Shaping a minibinder against an IS200/IS605 family transposase

A phenylalanine on a beta strand stood at the center of the binding site, where a strand and a helix of the starting 91-residue minibinder closed around its ring. The target was a bacterial transposase of the IS200/IS605 family. All structures and outcomes here were computed, and none came from a binding measurement.

Target sequence: MPQSLSLLLVHVVFSTKERYPFLNENVREPLYAYMAAAVRNAGCECYRIGGVADHVHLAIRLSRTTSVSELIELLKTSSSKWLKEQSIKKFAWQRGYAVFSVGPDDRDALLTYIDSQAEHHRKISFQDEFRAFLTRYGIAFDERYVWD

Starting binder: MSKGKEVRMTMMDVTPEEISIEALDYAASMMGDPEIFDILYSIIMEVFEKAPRDSEVTVRFVTEKGNRGEVEIKIDKDGRAKIEVVLRKKQ

Predicted structure:
């Protein structure tokens, strides 16, 4: 496959509505398999899918005829129906998404980044993750205020 | 590694509450510059606070490490935004 086609490689991120942690550990691998199949049925190639309870990351090579926005709409619509059938009846995605174009030299770094997301979140509680995030970027917080 | 590279990101159809902190983290990670997270978040939130609906704002910055960024934010009539970011490593 020619290197010039790597300009169609994208990293897509989208989150559950209000970041509610709908995606329990039991549903994630089946969800990723479902979404990978949907990517392939759309004529695109899926290199990796990962995430945690409230968001997903996808590494996708787009076909030349499929826009990223069209693919994301398909993925959200079909996966939302599928998740409701898995007994997550109130499931919803946020409308928005983030997308990066990814060059060939960054593909392996992207796949590694996606693979690390689940392990990172398993080791850190939301409260600890939020405090670590604020501390990392120099944002002060008052613990009483955060929990009140 | 990301030698002479750009990192390009688009956030589509987001409110301030829906800003993808995961995307900002990925961008900072790919640039090897954690200041990028802070700067992008601050720019985005400031623009949401002050810019009127149906407007477009472009902000450029340089980090202490010399990395450069340009952020274009288009806020629609409903207060939702398209955010485009281009980051370039110091040469």

That central residue was the target's Phe100. The binder's first strand paired with the target's backbone from Gly96 to Ser101, while its first helix reached the target's Arg19, His55 and Tyr113. Each design made substitutions in the current lead, initially the starting binder, and was compared with it.

Design 1 changed glutamate 18 to leucine, serine 20 to aspartate and phenylalanine 37 to methionine, and it ranked far worse. No reliable binding arrangement emerged. Glu18 had rested against the target's Gln94, and Ser20 had grazed its Val13 and Ala98. A charge beside those nonpolar residues may have been costly, but no single substitution could be blamed.

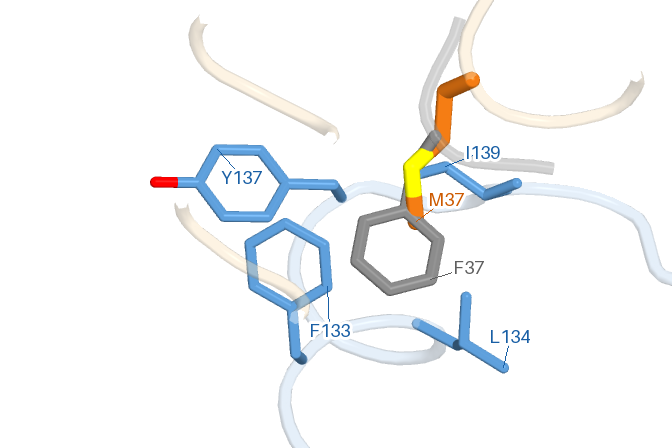
Phenylalanine 37 to methionine near the target's Phe133, Leu134, Tyr137 and Ile139, with the old side chain gray, the new one orange and target residues blue. Only one of the repeated predictions is pictured each time, with dashes for its possible hydrogen bonds; the discussion ignores those that don't recur across predictions.

Design 2, methionine 12 to glutamate, was predicted to be neutral. Although the binder shifted, this strand position kept its packing and backbone hydrogen bond with the target's Tyr97. Backbone pairing can survive a very different side chain.

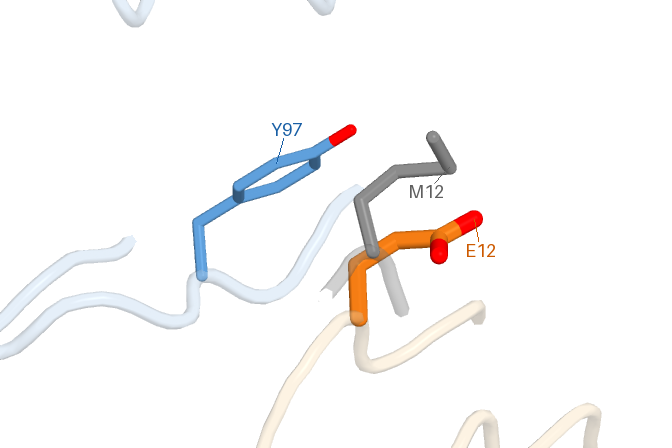
Methionine 12 to glutamate, beside the target's Tyr97.

Design 3, methionine 12 to tyrosine, ranked lower. The ring kept both interactions with the target's Tyr97 and also reached its Val99, so the contacts did not explain the decline.

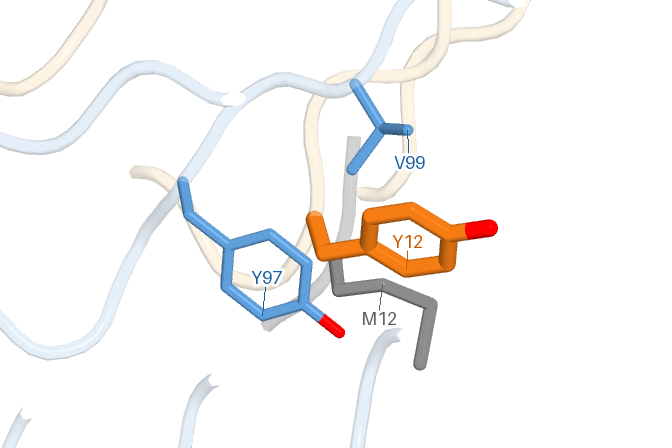
Methionine 12 to tyrosine, with the target's Tyr97 and Val99.

In design 4, methionine 30 to arginine left the ranking about level. This first-helix residue still lay against the target's Asp106 and now formed a salt bridge with it. Exposed charge pairs often gain little, because both partners give up water.

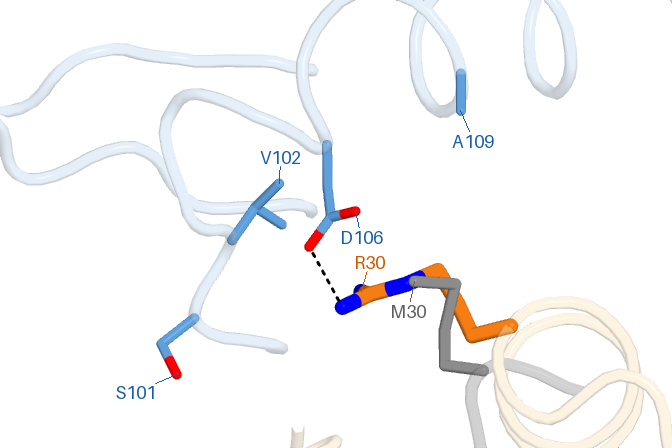
Methionine 30 to arginine, near the target's Asp106 and Ala109.

Design 5, aspartate 38 to tyrosine, was predicted to improve binding and became the current lead. The aspartate, on the second helix, had made no lasting contact. The tyrosine hydrogen-bonded to the target's Glu129 and lay against its Phe130 and Phe133. As the binder shifted, its Glu35 and Tyr41 also met the target's Phe133 and Phe126, respectively. A ring probably suited this aromatic patch better than a short acid.

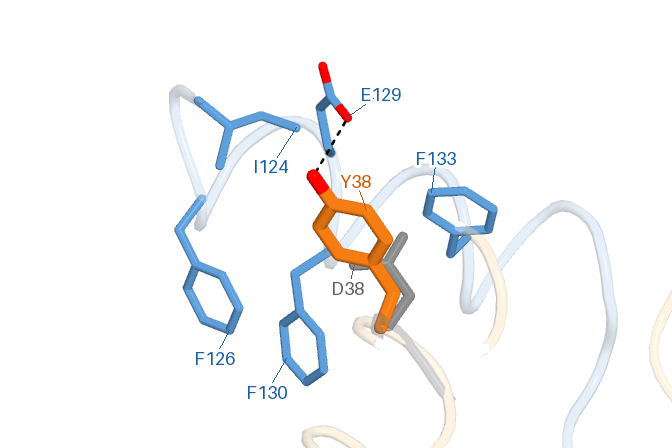
Aspartate 38 to tyrosine near the target's Glu129, Phe130 and Phe133, with the old binder laid onto the new pose.

Design 6 combined methionine 12 to tyrosine with serine 29 to tyrosine, and it came out ahead in the prediction. Tyr12 again touched the target's Tyr97 and Val99. On the first helix, Tyr29 kept the serine's contact with the target's Tyr113 and added a hydrogen bond to the backbone of its Ala109. The binder moved, shedding some second-helix contacts. Tyr29 was the likelier contributor given design 3, though it was never tested alone. Both substitutions entered the current lead.

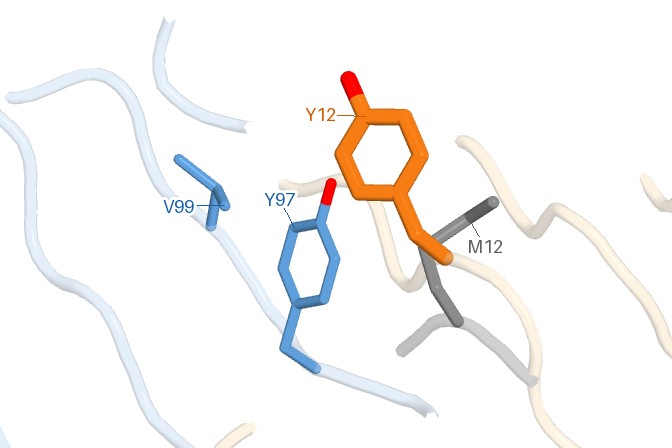
Methionine 12 to tyrosine, against the target's Tyr97 and Val99.

Design 7 changed threonine 15 to proline, glutamate 18 to aspartate and serine 20 to leucine, and it ranked about the same. In this loop, Pro15 met the target's Gln94, Asp18 formed a salt bridge with its Arg19, and Leu20 settled against its Phe14, Tyr97 and Ala98. However, the binder shifted and its Tyr29 lost the hydrogen bond, perhaps offsetting those gains.

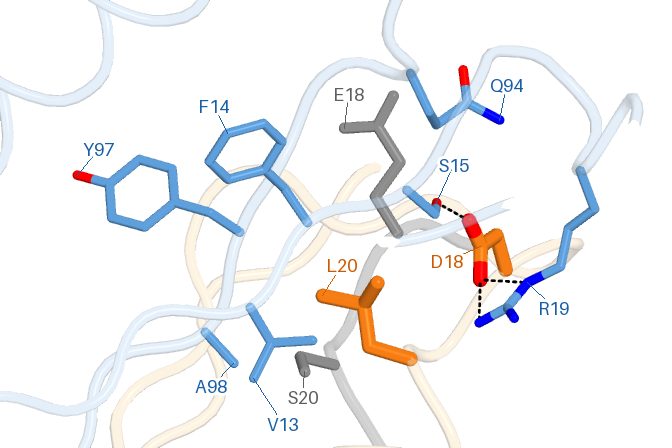
Serine 20 to leucine and glutamate 18 to aspartate, near the target's Phe14, Arg19, Tyr97 and Ala98.

With glutamate 18 to aspartate and threonine 63 to serine, design 8 ranked worse. Asp18 stayed against the target's Gln94 without that salt bridge, and position 63 had no stable contact before or after. The binder's Tyr29 again lost its hydrogen bond, a possible cost.

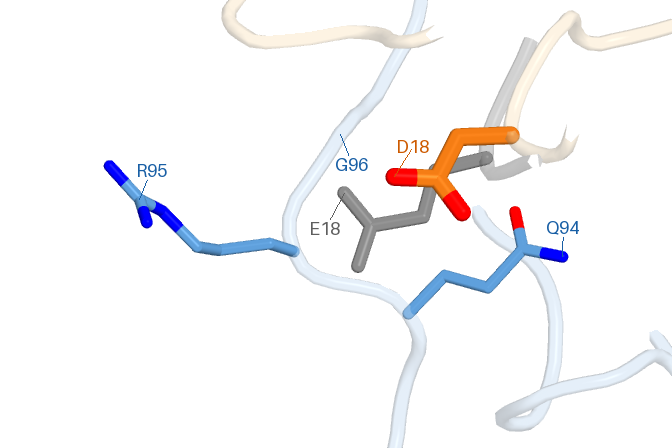
Glutamate 18 to aspartate, beside the target's Gln94, Arg95 and Gly96.

Design 9, isoleucine 21 to proline with tyrosine 38 to serine, made no clear difference to the prediction. Ser38 left the target's Phe130 and Phe133 for its Ile139. At the start of the first helix, Pro21 traded the target's Phe126 for those same rings and Arg19, possibly compensating for the missing tyrosine.

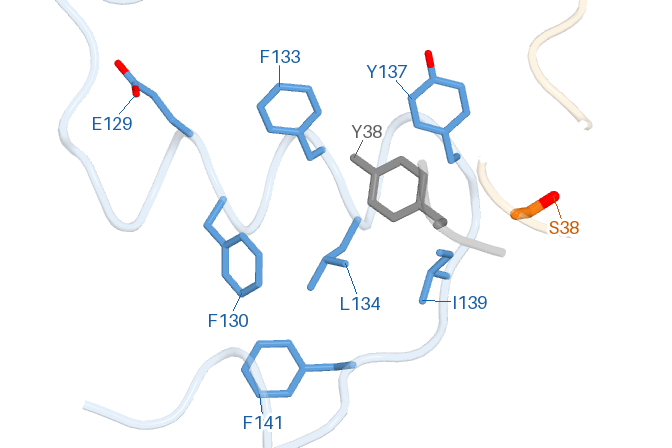
Tyrosine 38 to serine, near the target's Phe130, Phe133 and Ile139.

Design 10 paired methionine 1 to tryptophan with glutamate 18 to aspartate and was predicted to be deleterious. The terminal methionine had only brushed the target's Ala109, and the tryptophan found no steady partner. Asp18 remained against the target's Gln94. Contacts appeared elsewhere, leaving the decline unexplained, though the shorter acid was shared with design 8.

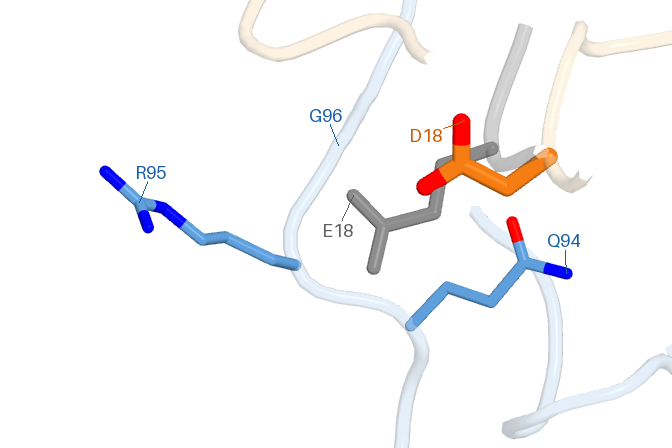
Glutamate 18 to aspartate, with the target's Gln94, Arg95 and Gly96.

In design 11, glycine 4 to asparagine and arginine 8 to tryptophan were together predicted to be neutral. Position 4 lost only a marginal contact with the target's Asp106. Position 8 kept its backbone hydrogen bond to the target's Ser101, which needs no particular side chain.

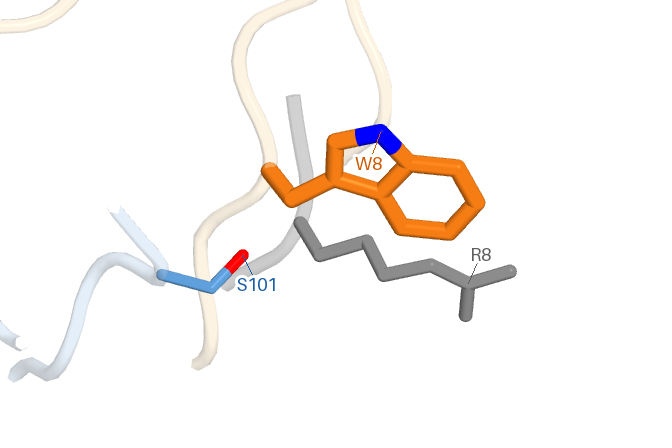
Arginine 8 to tryptophan, beside the target's Ser101.

Design 12 changed serine 20 to leucine, isoleucine 21 to proline and isoleucine 36 to valine, and it ranked higher, becoming the current lead. Where serine had scarcely reached the target, Leu20 nestled against its Phe14, Ser15, Tyr97 and Ala98. Pro21 kept the contact with the target's Phe126 and added its Arg19, while position 36 stayed out of the interface. The binder's Glu18 and Glu22 gained hydrogen bonds to the target's Gln94 and His55, respectively. Leucine plausibly filled a hollow while proline steadied the helix start, but both had appeared separately in neutral designs, so the credit belonged to the combination.

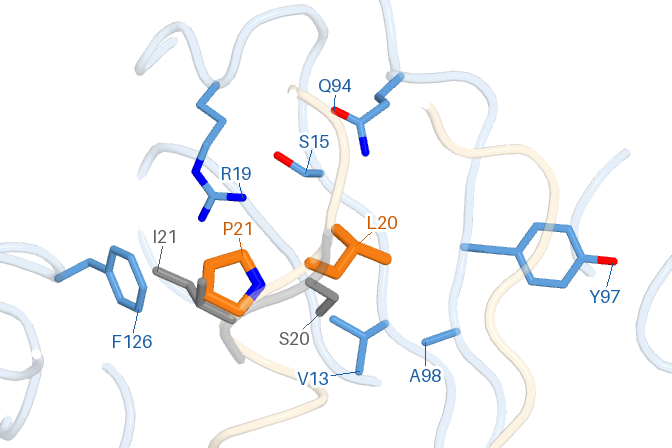
Serine 20 to leucine and isoleucine 21 to proline, near the target's Ser15, Arg19, Tyr97, Ala98 and Phe126.

Design 13, leucine 20 to phenylalanine with alanine 27 to glutamine, came out behind in the prediction. Phe20 kept the leucine's partners and reached the target's Gly96, but the binder's Asp13 lost its backbone hydrogen bond to that glycine. Gln27 lay against the target's Phe100, as alanine had. Either larger side chain may have crowded the interface.

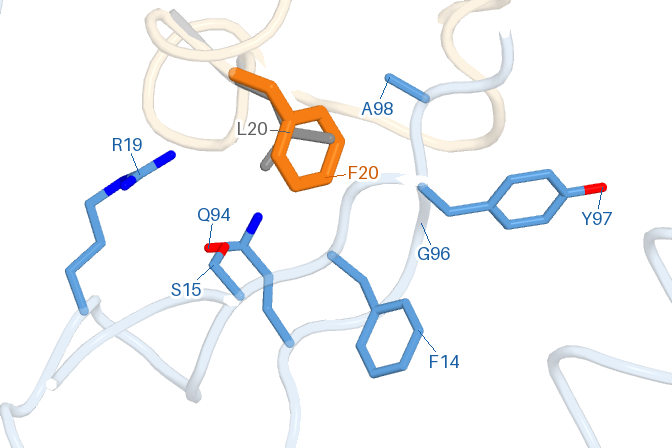
Leucine 20 to phenylalanine, among the target's Phe14, Ser15, Gly96, Tyr97 and Ala98.

After tyrosine 41 to phenylalanine and glutamate 49 to alanine, design 14 held about the same rank. The ring at position 41 moved from the target's Phe130 to its Phe141 and Val146, exchanging nonpolar partners. Position 49 gave up only a faint contact with the target's Tyr145.

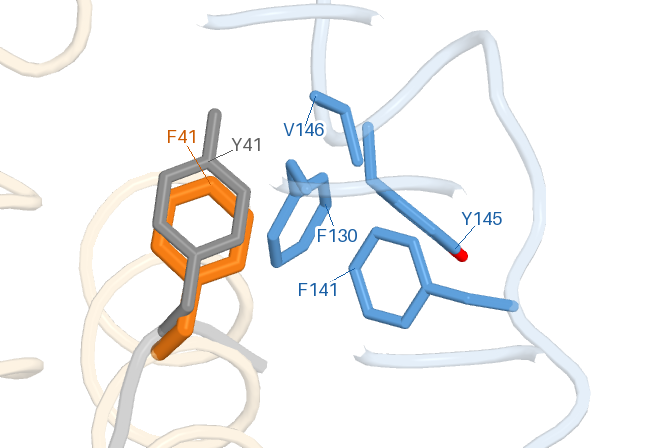
Tyrosine 41 to phenylalanine, near the target's Phe130, Phe141 and Val146.

Design 15 changed arginine 8 to lysine, methionine 9 to asparagine and tyrosine 41 to isoleucine, and it ranked far lower. Lys8 lost the backbone hydrogen bond to the target's Ser101. Asn9 still touched the target's Phe100 but no longer its Ala98, while Ile41 stayed on its Phe130. Since position 8 had tolerated tryptophan, suspicion fell on the polar asparagine, which may have loosened the strand pairing.

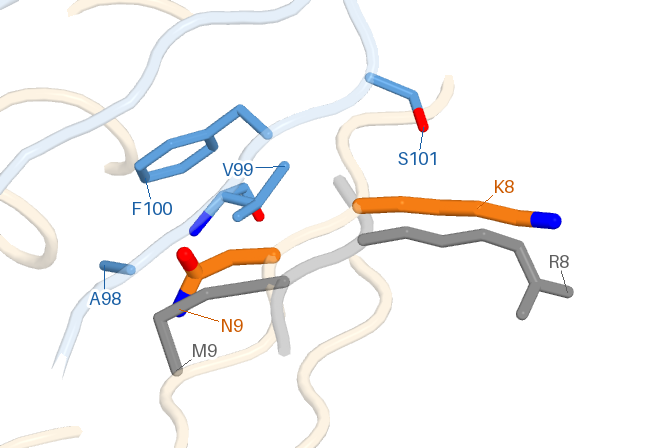
Methionine 9 to asparagine and arginine 8 to lysine, along the target's Ala98, Val99, Phe100 and Ser101.

Design 16, methionine 9 to serine with glutamate 22 to alanine, was predicted to impair binding. Ser9 hydrogen-bonded to the backbone of the target's Val99 but lost contact with its Ala98. Ala22 could form neither the salt bridge to the target's Arg19 nor the hydrogen bond to its His55, and the binder's Leu20 lost some packing. Either substitution could have been responsible.

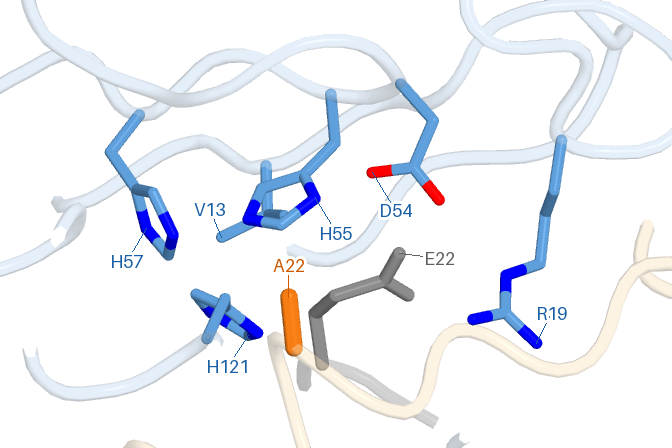
Glutamate 22 to alanine, near the target's Arg19, Asp54 and His55.

Design 17, phenylalanine 37 to glutamate, ranked about level. This second-helix residue kept contact with the target's Phe126, lost its Phe130 and came near its like-charged Glu129. The contacts did not explain why this was tolerated.

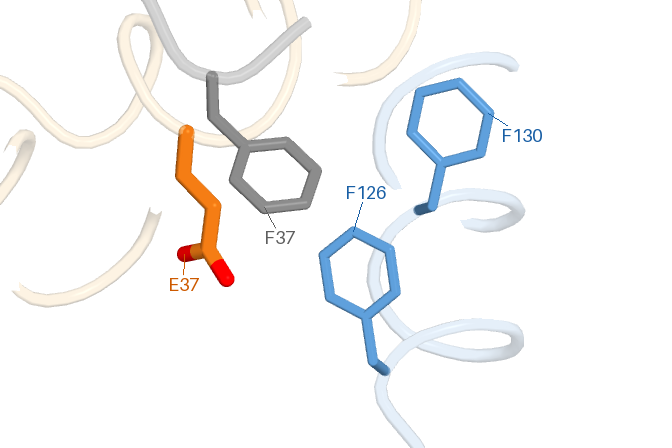
Phenylalanine 37 to glutamate, beside the target's Phe126 and Phe130.

Design 12 was the best overall, ranking far better than the start, with a confidently predicted interface. It carried Tyr12, Leu20, Pro21, Tyr29, Val36 and Tyr38.

Final binder: MSKGKEVRMTMYDVTPEEILPEALDYAAYMMGDPEVFYILYSIIMEVFEKAPRDSEVTVRFVTEKGNRGEVEIKIDKDGRAKIEVVLRKKQ

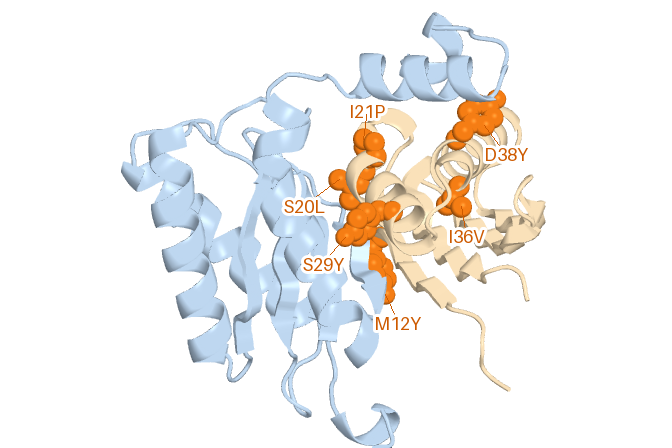
The final complex, with the target pale blue, the binder pale orange and side chains that differ from the start as orange spheres.

For this target, the predictions favored a binder strand paired with the target from Gly96 to Ser101, with the binder's Val7, Met9, Ala23, Tyr26 and Ala27 gathered around the target's Phe100. They favored a medium nonpolar side chain at binder position 20 together with proline at 21, glutamate at 22 facing the target's Arg19 and His55, and tyrosine at 29 beside its Tyr113. Tyrosine at binder position 38 suited the target's Phe130 and Phe133, although serine was tolerated alongside Pro21. The changes to avoid, each inferred from combined substitutions, were small polar residues at position 9, aspartate at 20, extra bulk at 20 or 27, and shortening of the glutamates at 18 and 22. Added contacts alone did not guarantee a better prediction.